Designing a minibinder against a DUF5648 protein from Olsenella porci

The surface covered by the binder was made of a short helix, the faces of several strands and a set of loops, and it offered a mixture of aromatic rings, charged side chains and exposed backbone. It belonged to a DUF5648 domain-containing protein from Olsenella porci, and the binder was a helical miniprotein of 82 residues. Plausible as they may seem, all the structures and binding effects described here were computed, and none was measured.

The target sequence: MFRLYNPNSGEHFYTNNAAERDHLVSVGWKSEGTGWTAPKTSKTPVYRLYNPNAGDHHYTTSAYERDSLVKAGWRDEGIGWYSDDAKGAPVYREYNPNATSGAHNFTTNKAEDEHLASVGWNQEGIAWYGVKR

The starting binder: METAREFFRRYGFERFLREILGDEGYEELVRELEEAFKSMNSELSREFARHLSALHGAIRFNGVSPLEVAKPFFEHKAREAQ

Backbone model:
């Protein structure tokens, strides 16, 4: 899984598609490397949603969050990847209540998770799991 | 027992909600949620904070009121507790 950062919007974008990564870099996004390895499939899909009014994405394993966002006008972009049901490597979710856009970050790096907390983000625990390396 | 106001302050939502609703609208939201907060526990509190944060963009950009996020969430949780 690749993470990209838009310095203009503050959005972190996540994809397993190297062509999508390279395209976003070509239009000014910053590649922040690989975040985790997702299994091919599992019992726990991670849904991707897009807000056309904000130009921002959200990622969740919660069908209730997905359905609530769709009801609020977000586009359901389907399953982006799967969580590791063996719970190999936790991916932490952080929230910035002061953000205009790009309000969430996802990382396996616990030091990053703790740093974001020290600068005012809310740690929201584990979002999903990557495969243990 | 954590009140709705204490909850919003602890999770950092107060500034965001005052920006969206104005100060009077924020106070009205707090009042409207006080009954729901009488049944709050630490697990439900974390789940609500995560849900509210997920709807941040809907509130800011899609005209969704914070109450339209909160009321269905607590109704959903009440049904699950049956």

The binder's fourth helix made most of the contacts, reaching from the target's Arg93, Tyr95 and Glu124 to its loop around Thr100 and its helix around Ser68. The fifth helix lay beside the target's Tyr64. At each step, a script made one or two mutations in the parent, meaning the best design up to that point.

Step 1. The binder was altered by Phe73Gln, and its predicted grip on the target loosened. Phe73, in the fifth helix, had hydrogen-bonded through its backbone to the target's Tyr64. Glutamine has the same backbone, so the ring may have mattered for holding the helix in place, but the variant could not be placed on the target reliably enough to tell.

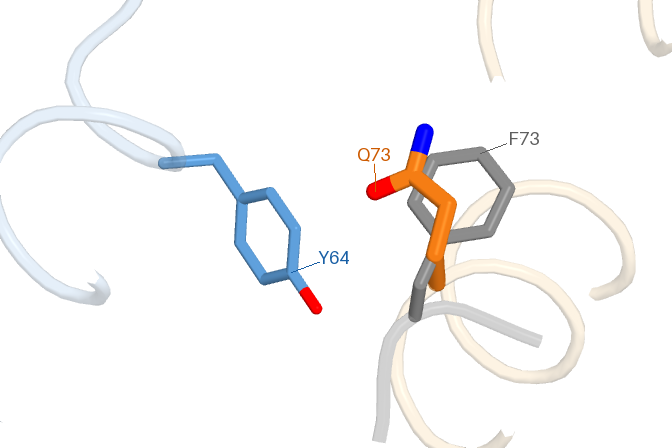
Phe73Gln beside the target's Tyr64, with the old side chain in gray, the new one in orange and target residues in blue. Throughout, dashed lines are the polar contacts of just the one model drawn; the discussion ignores those that don't recur across predictions.

Step 2. The binder with Ala54Phe was predicted to underperform the parent. The small methyl group of the binder's Ala54, in the fourth helix, had rested against the target's His58 and Glu65. The variant's binding position was uncertain, though a reasonable inference was that a phenyl ring needed more room than this spot offered.

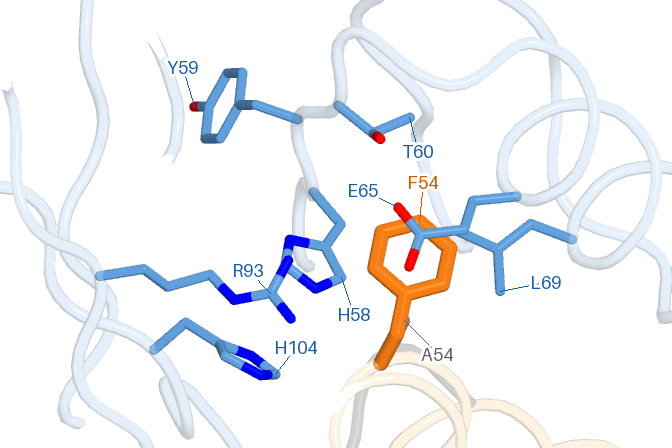
Ala54Phe among the target's His58, Glu65, Leu69, Arg93 and His104.

Step 3. Taken alone, the Arg50Leu variant seemed likely, in the model, to bind less tightly than the parent. Arg50, in the fourth helix, had lain along the target's Arg93 and Glu124, hydrogen-bonding to the backbone of Glu124 and, through its own backbone, to Arg93. Leucine removed a positive charge near Arg93, but also the long polar side chain, perhaps the greater loss. No trustworthy complex emerged to check this.

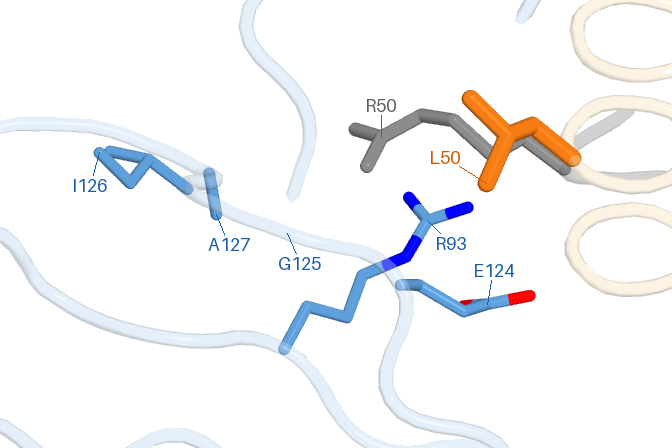
Arg50Leu near the target's Arg93, Glu124 and Ile126.

Step 4. Following Ser53Trp/His76Asp, the binder was expected to bind more weakly. Ser53, in the fourth helix, had hydrogen-bonded to the target's Arg93, His104 and Glu124 and touched Tyr95, while His76, in the fifth, had leaned on the target's Tyr64. Tryptophan may have crowded the serine's polar niche, but with two mutations and no dependable structure, neither could be singled out.

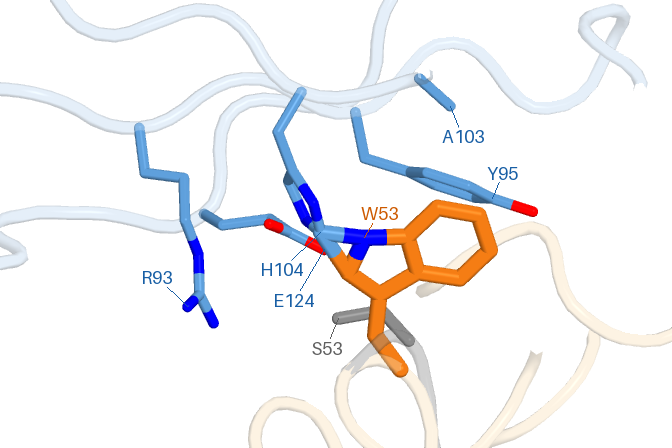
Ser53Trp amid the target's Arg93, Tyr95, His104 and Glu124.

Step 5. Leu55His was introduced, and the computed grip tightened. Leucine, in the fourth helix, had made only packing contacts with the target's Ser68 and Leu69. Histidine kept the contact with Leu69 and hydrogen-bonded to Ser68, and the binder's loop residue Asn62 gained a hydrogen bond and packing with the target's Asn53. A ring with polar nitrogens probably suited this half-polar patch better. This variant became the parent.

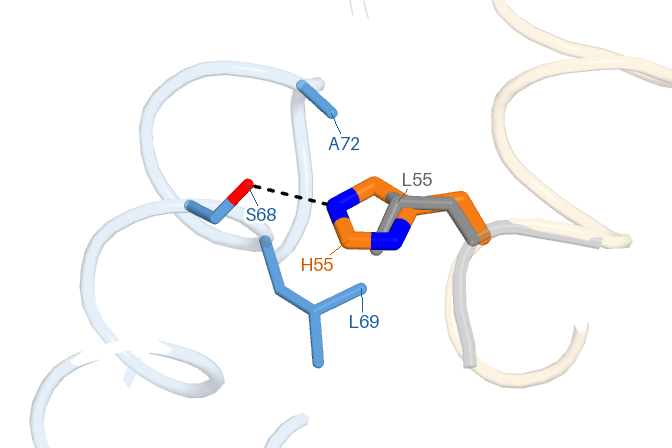
Leu55His facing the target's Ser68, Leu69 and Ala72.

Step 6. The binder with Gly57Glu/Phe61Tyr was predicted to outbind the parent. Gly57, in the fourth helix, had hardly reached the target. Glutamate settled against the target's Ala54 and Trp74 and hydrogen-bonded to the backbone of Ala103, despite the nearby negative charge of the target's Asp56. A turn further along, tyrosine kept the phenylalanine's contacts with the target's Asn53, Ala54 and Thr100 and added a hydrogen bond to the Thr100 backbone. The binder's Ser53 lost its bond to Arg93. Either mutation could have supplied the gain, and both were carried forward.

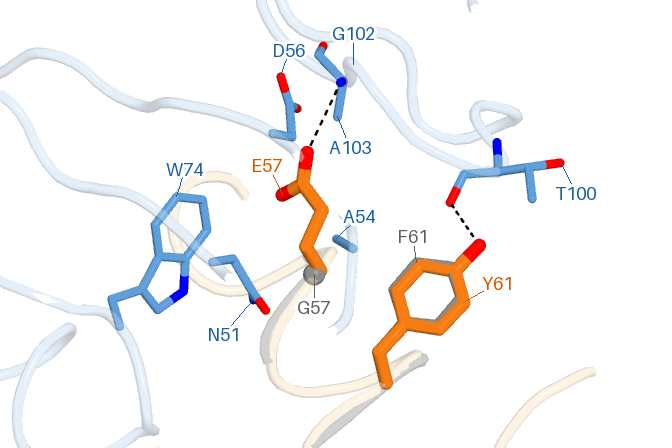
Gly57Glu/Phe61Tyr with the target's Ala54, Asp56, Trp74, Thr100 and Ala103.

Step 7. On its own, Glu57Ser gave a variant modelled as binding less tightly than the parent. Serine removed the like-charge pairing and hydrogen-bonded to the target's Asn51 and Asp56, but gave up the contacts with the target's Ala54, Trp74 and Ala103. Glutamate's reach apparently counted for more than the repulsion it brought, and it stayed.

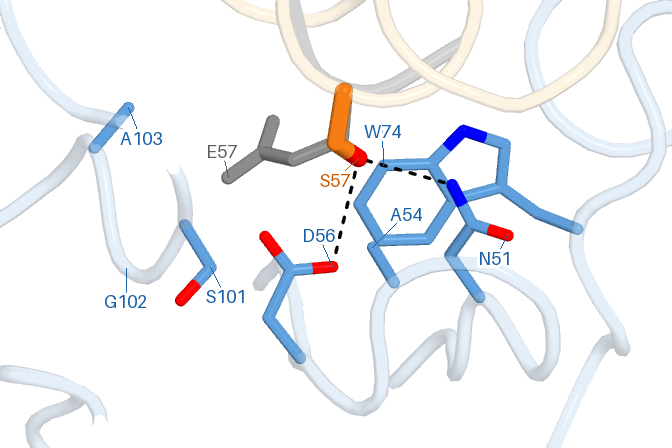
Glu57Ser near the target's Asn51, Asp56, Trp74 and Ala103.

Step 8. After Ser53Asp, predicted binding was much weaker. The serine's hydrogen bonds to the target's His104 and Glu124 disappeared, and a carboxylate now sat against the negatively charged Glu124. The binder's Phe13 also lost touch with the target's Tyr95, and its His56 with Pro97 and Ala103. Exchanging a small hydrogen-bond donor for a repelling charge probably unsettled this whole region.

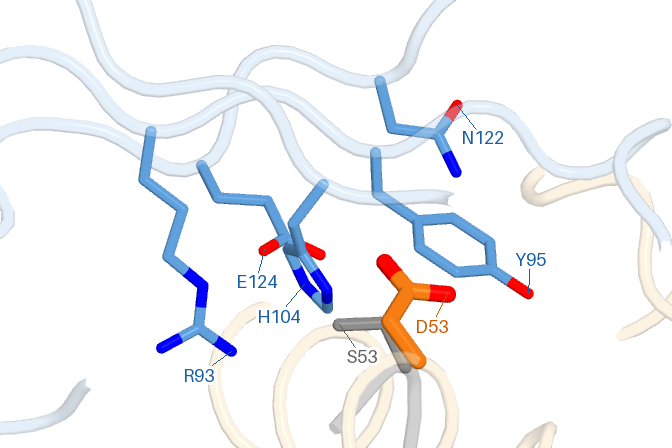
Ser53Asp beside the target's Arg93, Tyr95, His104 and Glu124.

Step 9. The binder was changed by His56Arg, and its modelled grip loosened greatly. In the fourth helix, histidine had nestled against the target's Tyr95, Pro97 and Ala103, hydrogen-bonding to Tyr95 and the Ala99 backbone. Arginine kept those bonds and added another to the Pro97 backbone, but lost the packing with Pro97 and Ala103. The binder's Glu57, Arg60 and Tyr61 each lost a contact with the same loop, suggesting that the compact ring had helped to seat its neighbours.

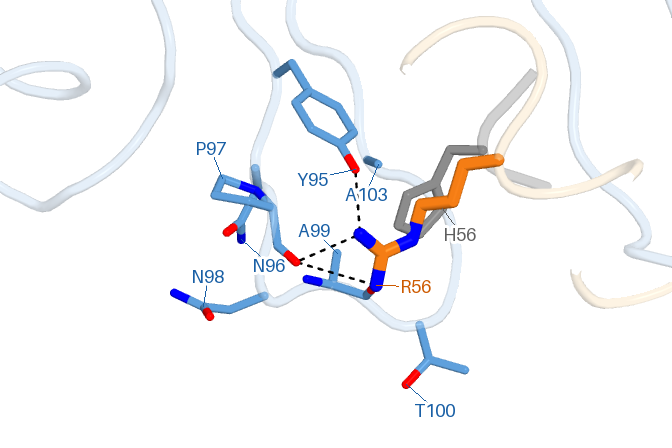
His56Arg against the target's Tyr95, Pro97, Ala99 and Ala103.

Step 10. The binder with His51Trp was predicted to fall far short of the parent. His51, in the fourth helix, had rested on the target's Tyr64. Tryptophan did so too and also reached Ser68, so the contacts did not explain the large loss.

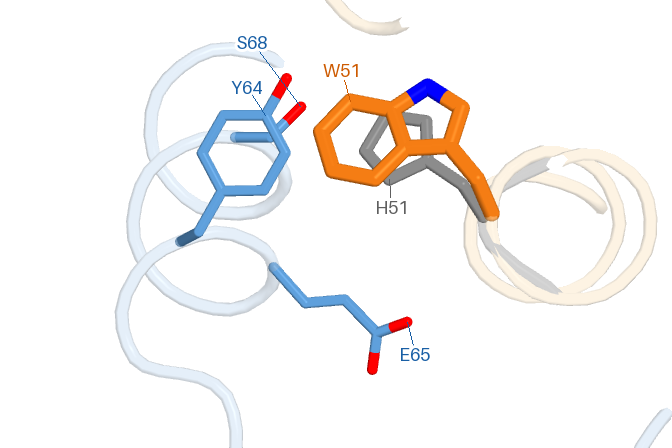
His51Trp beside the target's Tyr64, Glu65 and Ser68.

Step 11. The Phe16Trp/Glu57Gln variant looked, by computation, likely to bind far less tightly than the parent. Phe16, in the second helix, had only grazed the target's Tyr95 and Pro97, whereas tryptophan hydrogen-bonded to the first and pressed on the second. Glutamine kept the packing with the target's Ala54 and Trp74, but its backbone partner shifted from Ala103 to Thr100, and the binder's Arg60 lost its bond to Ala99. Disturbed bonding along that loop may have contributed, although the two mutations could not be separated.

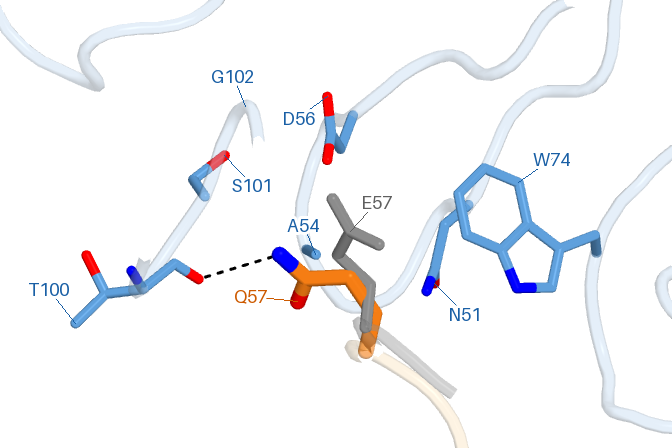
Glu57Gln with the target's Ala54, Asp56, Trp74 and Thr100.

Step 12. Following Arg50Asn, the binder was predicted to bind more weakly. Asparagine preserved the hydrogen bonds with the target's Arg93 and Glu124 but no longer lay along Arg93. Like leucine, it removed the like charge without benefit, so arginine's length probably mattered here.

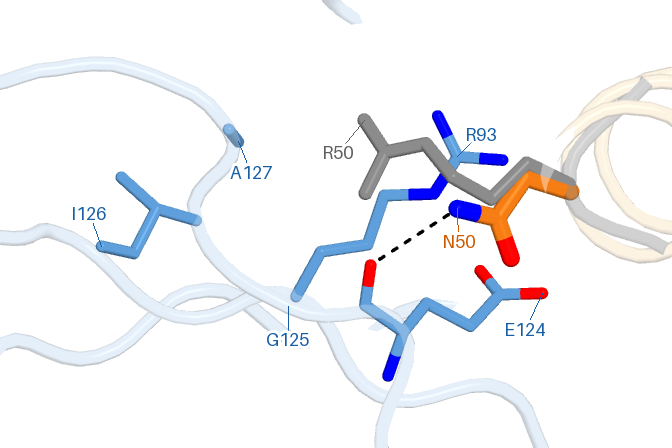
Arg50Asn near the target's Arg93, Glu124 and Ile126.

Step 13. Ala49Arg was made in the fourth helix, and the expected grip slackened. Alanine had been at the fringe of the target's Glu124. Arginine only brushed Gln123 and Glu124 and formed no salt bridge, and the contacts gave no clear reason for the decline.

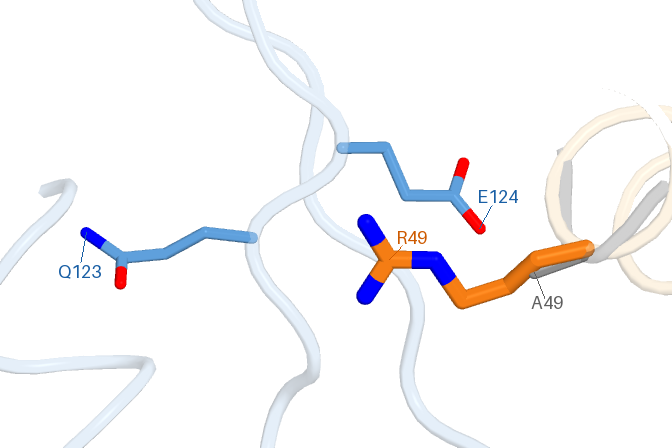
Ala49Arg near the target's Gln123 and Glu124.

Step 14. The binder with Tyr61Leu trailed far behind the parent in predicted binding. Leucine still touched the target's Ala54 but lost Asn53 and Thr100, including the hydrogen bond to the Thr100 backbone. A broad, flat ring seemed necessary to span these two target loops.

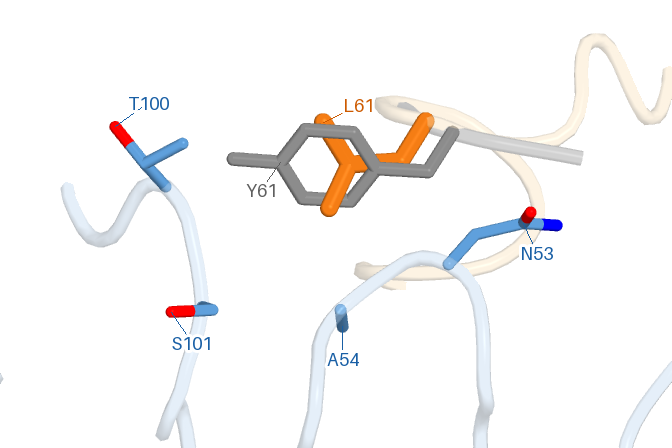
Tyr61Leu with the target's Asn53, Ala54 and Thr100.

Step 15. Taken together, Ala54Ser/His55Tyr gave a variant expected to bind much less tightly than the parent. Where alanine had simply touched the target's Glu65, serine hydrogen-bonded to His58, Glu65 and Arg93. Tyrosine kept histidine's bond to the target's Ser68 and its contact with Leu69, and extended to Ala72. These richer contacts did not account for the result. Burying a hydroxyl or fitting a larger ring may have been costly, but neither was tested alone.

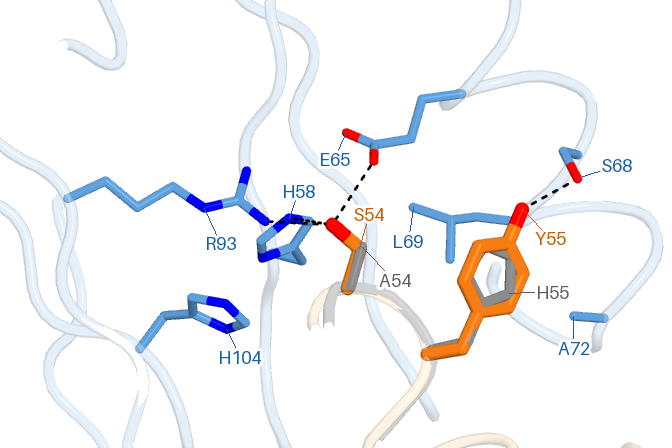
Ala54Ser/His55Tyr with the target's His58, Glu65, Ser68, Leu69 and Arg93.

Step 16. With Phe13Leu/Tyr61Arg, computed binding became far weaker. Phe13, in the second helix, had rested against the target's Tyr95, which leucine scarcely reached. Arginine retained a hydrogen bond to the Thr100 backbone but none of the tyrosine's packing, and the binder's Glu57 came away from the target's Ala54 and Trp74. This fitted a need for a ring at position 61, though the loss of Phe13 could also have contributed.

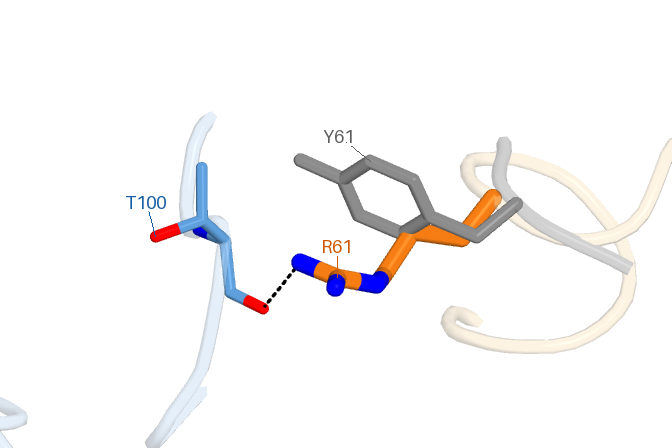
Tyr61Arg beside the target's Thr100, with the old binder laid onto the new pose.

Step 17. The binder was altered by Ala54Leu, and its predicted hold loosened. Leucine added the target's His58 and Leu69 to alanine's contact with Glu65, but the binder's Pro72 lost its backbone hydrogen bond to Tyr64. The extra bulk may have nudged the binder out of position, consistent with the result for phenylalanine.

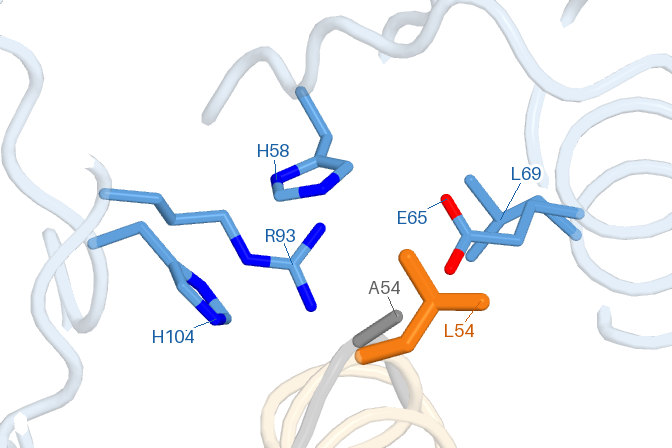
Ala54Leu among the target's His58, Glu65 and Leu69.

Step 18. The binder with Pro72Asp was modelled as outbinding the parent. In the fifth helix, aspartate kept proline's backbone hydrogen bond to the target's Tyr64 and added a salt bridge with Lys71. Pairing with that positive charge was the likeliest source of the gain, and this variant became the parent.

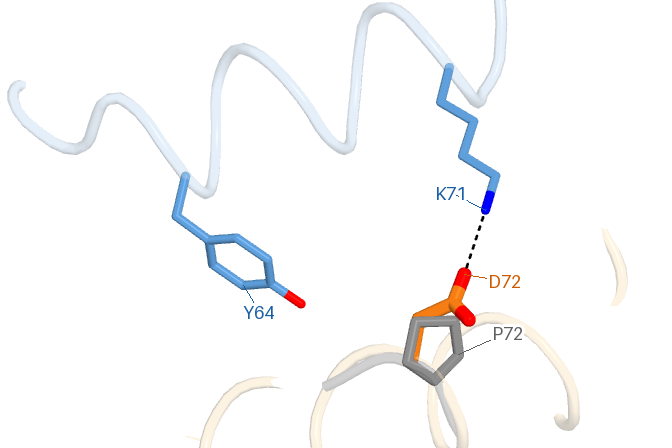
Pro72Asp beside the target's Tyr64 and Lys71.

Step 19. By itself, Arg60Tyr seemed likely in the prediction to bind less tightly than the parent. In the fourth helix, tyrosine kept arginine's contact with the target's Thr100 but lost its hydrogen bond to the Ala99 backbone. The binder's Tyr61 shifted its bond from the Thr100 backbone to the side chain, and Glu57 lost a bond that it made in the parent to the target's Gly102 backbone. A flexible donor apparently suited this loop better than another ring.

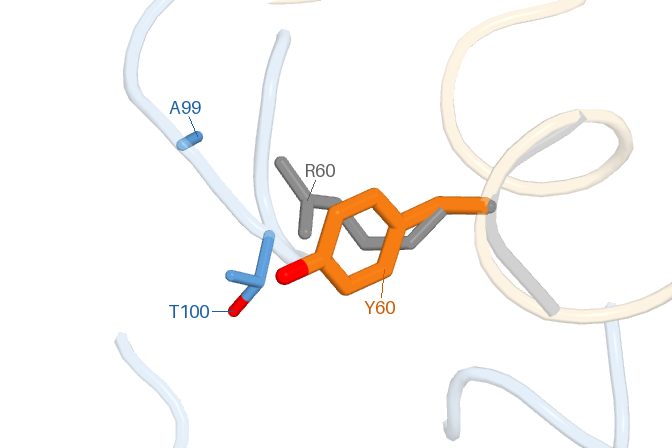
Arg60Tyr beside the target's Ala99 and Thr100.

The best design was therefore the one from step 18, carrying Leu55His/Gly57Glu/Phe61Tyr/Pro72Asp. Its interface was modelled with confidence, and it was predicted to bind far better than the starting design.

The final binder: METAREFFRRYGFERFLREILGDEGYEELVRELEEAFKSMNSELSREFARHLSAHHEAIRYNGVSPLEVAKDFFEHKAREAQ

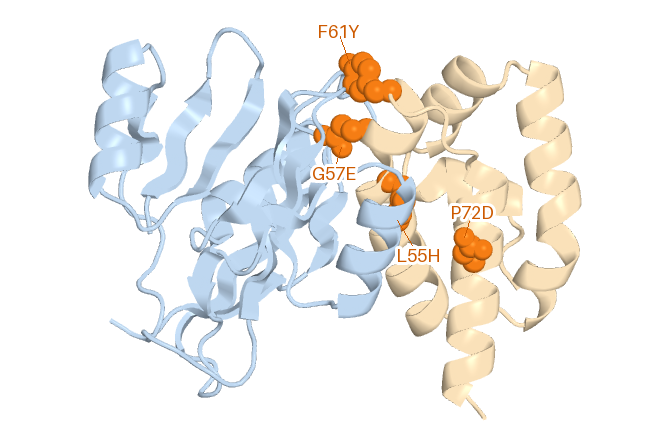
The whole final complex, with the target in pale blue, the binder in pale orange and the side chains that differ from the start as orange spheres.

For this target, the predictions favored an interface carried by the binder's fourth helix. They favored a long arginine at 50 along the target's Arg93 and Glu124, a small, neutral serine at 53 bonding to His104 and Glu124, and alanine at 54. Histidine suited both 55, against the target's Ser68 and Leu69, and 56, against Tyr95 and Pro97. The target's loop from Ala99 to Ala103 was best met by side chains that could reach its backbone: glutamate at 57, arginine at 60 and tyrosine at 61, whose ring also covered the target's Asn53 and Ala54. In the fifth helix, aspartate at 72 complemented the target's Lys71, and Phe73 seemed worth keeping.

The predictions disfavored extra bulk at binder positions 51 and 54, a negative charge at 53, arginine at 49 or 56, and loss of the ring at 61. Removing the like charges at 50 and 57 never helped, and added contacts were no guarantee of better predicted binding. The favored changes added a hydrogen bond or salt bridge while leaving the existing packing largely intact.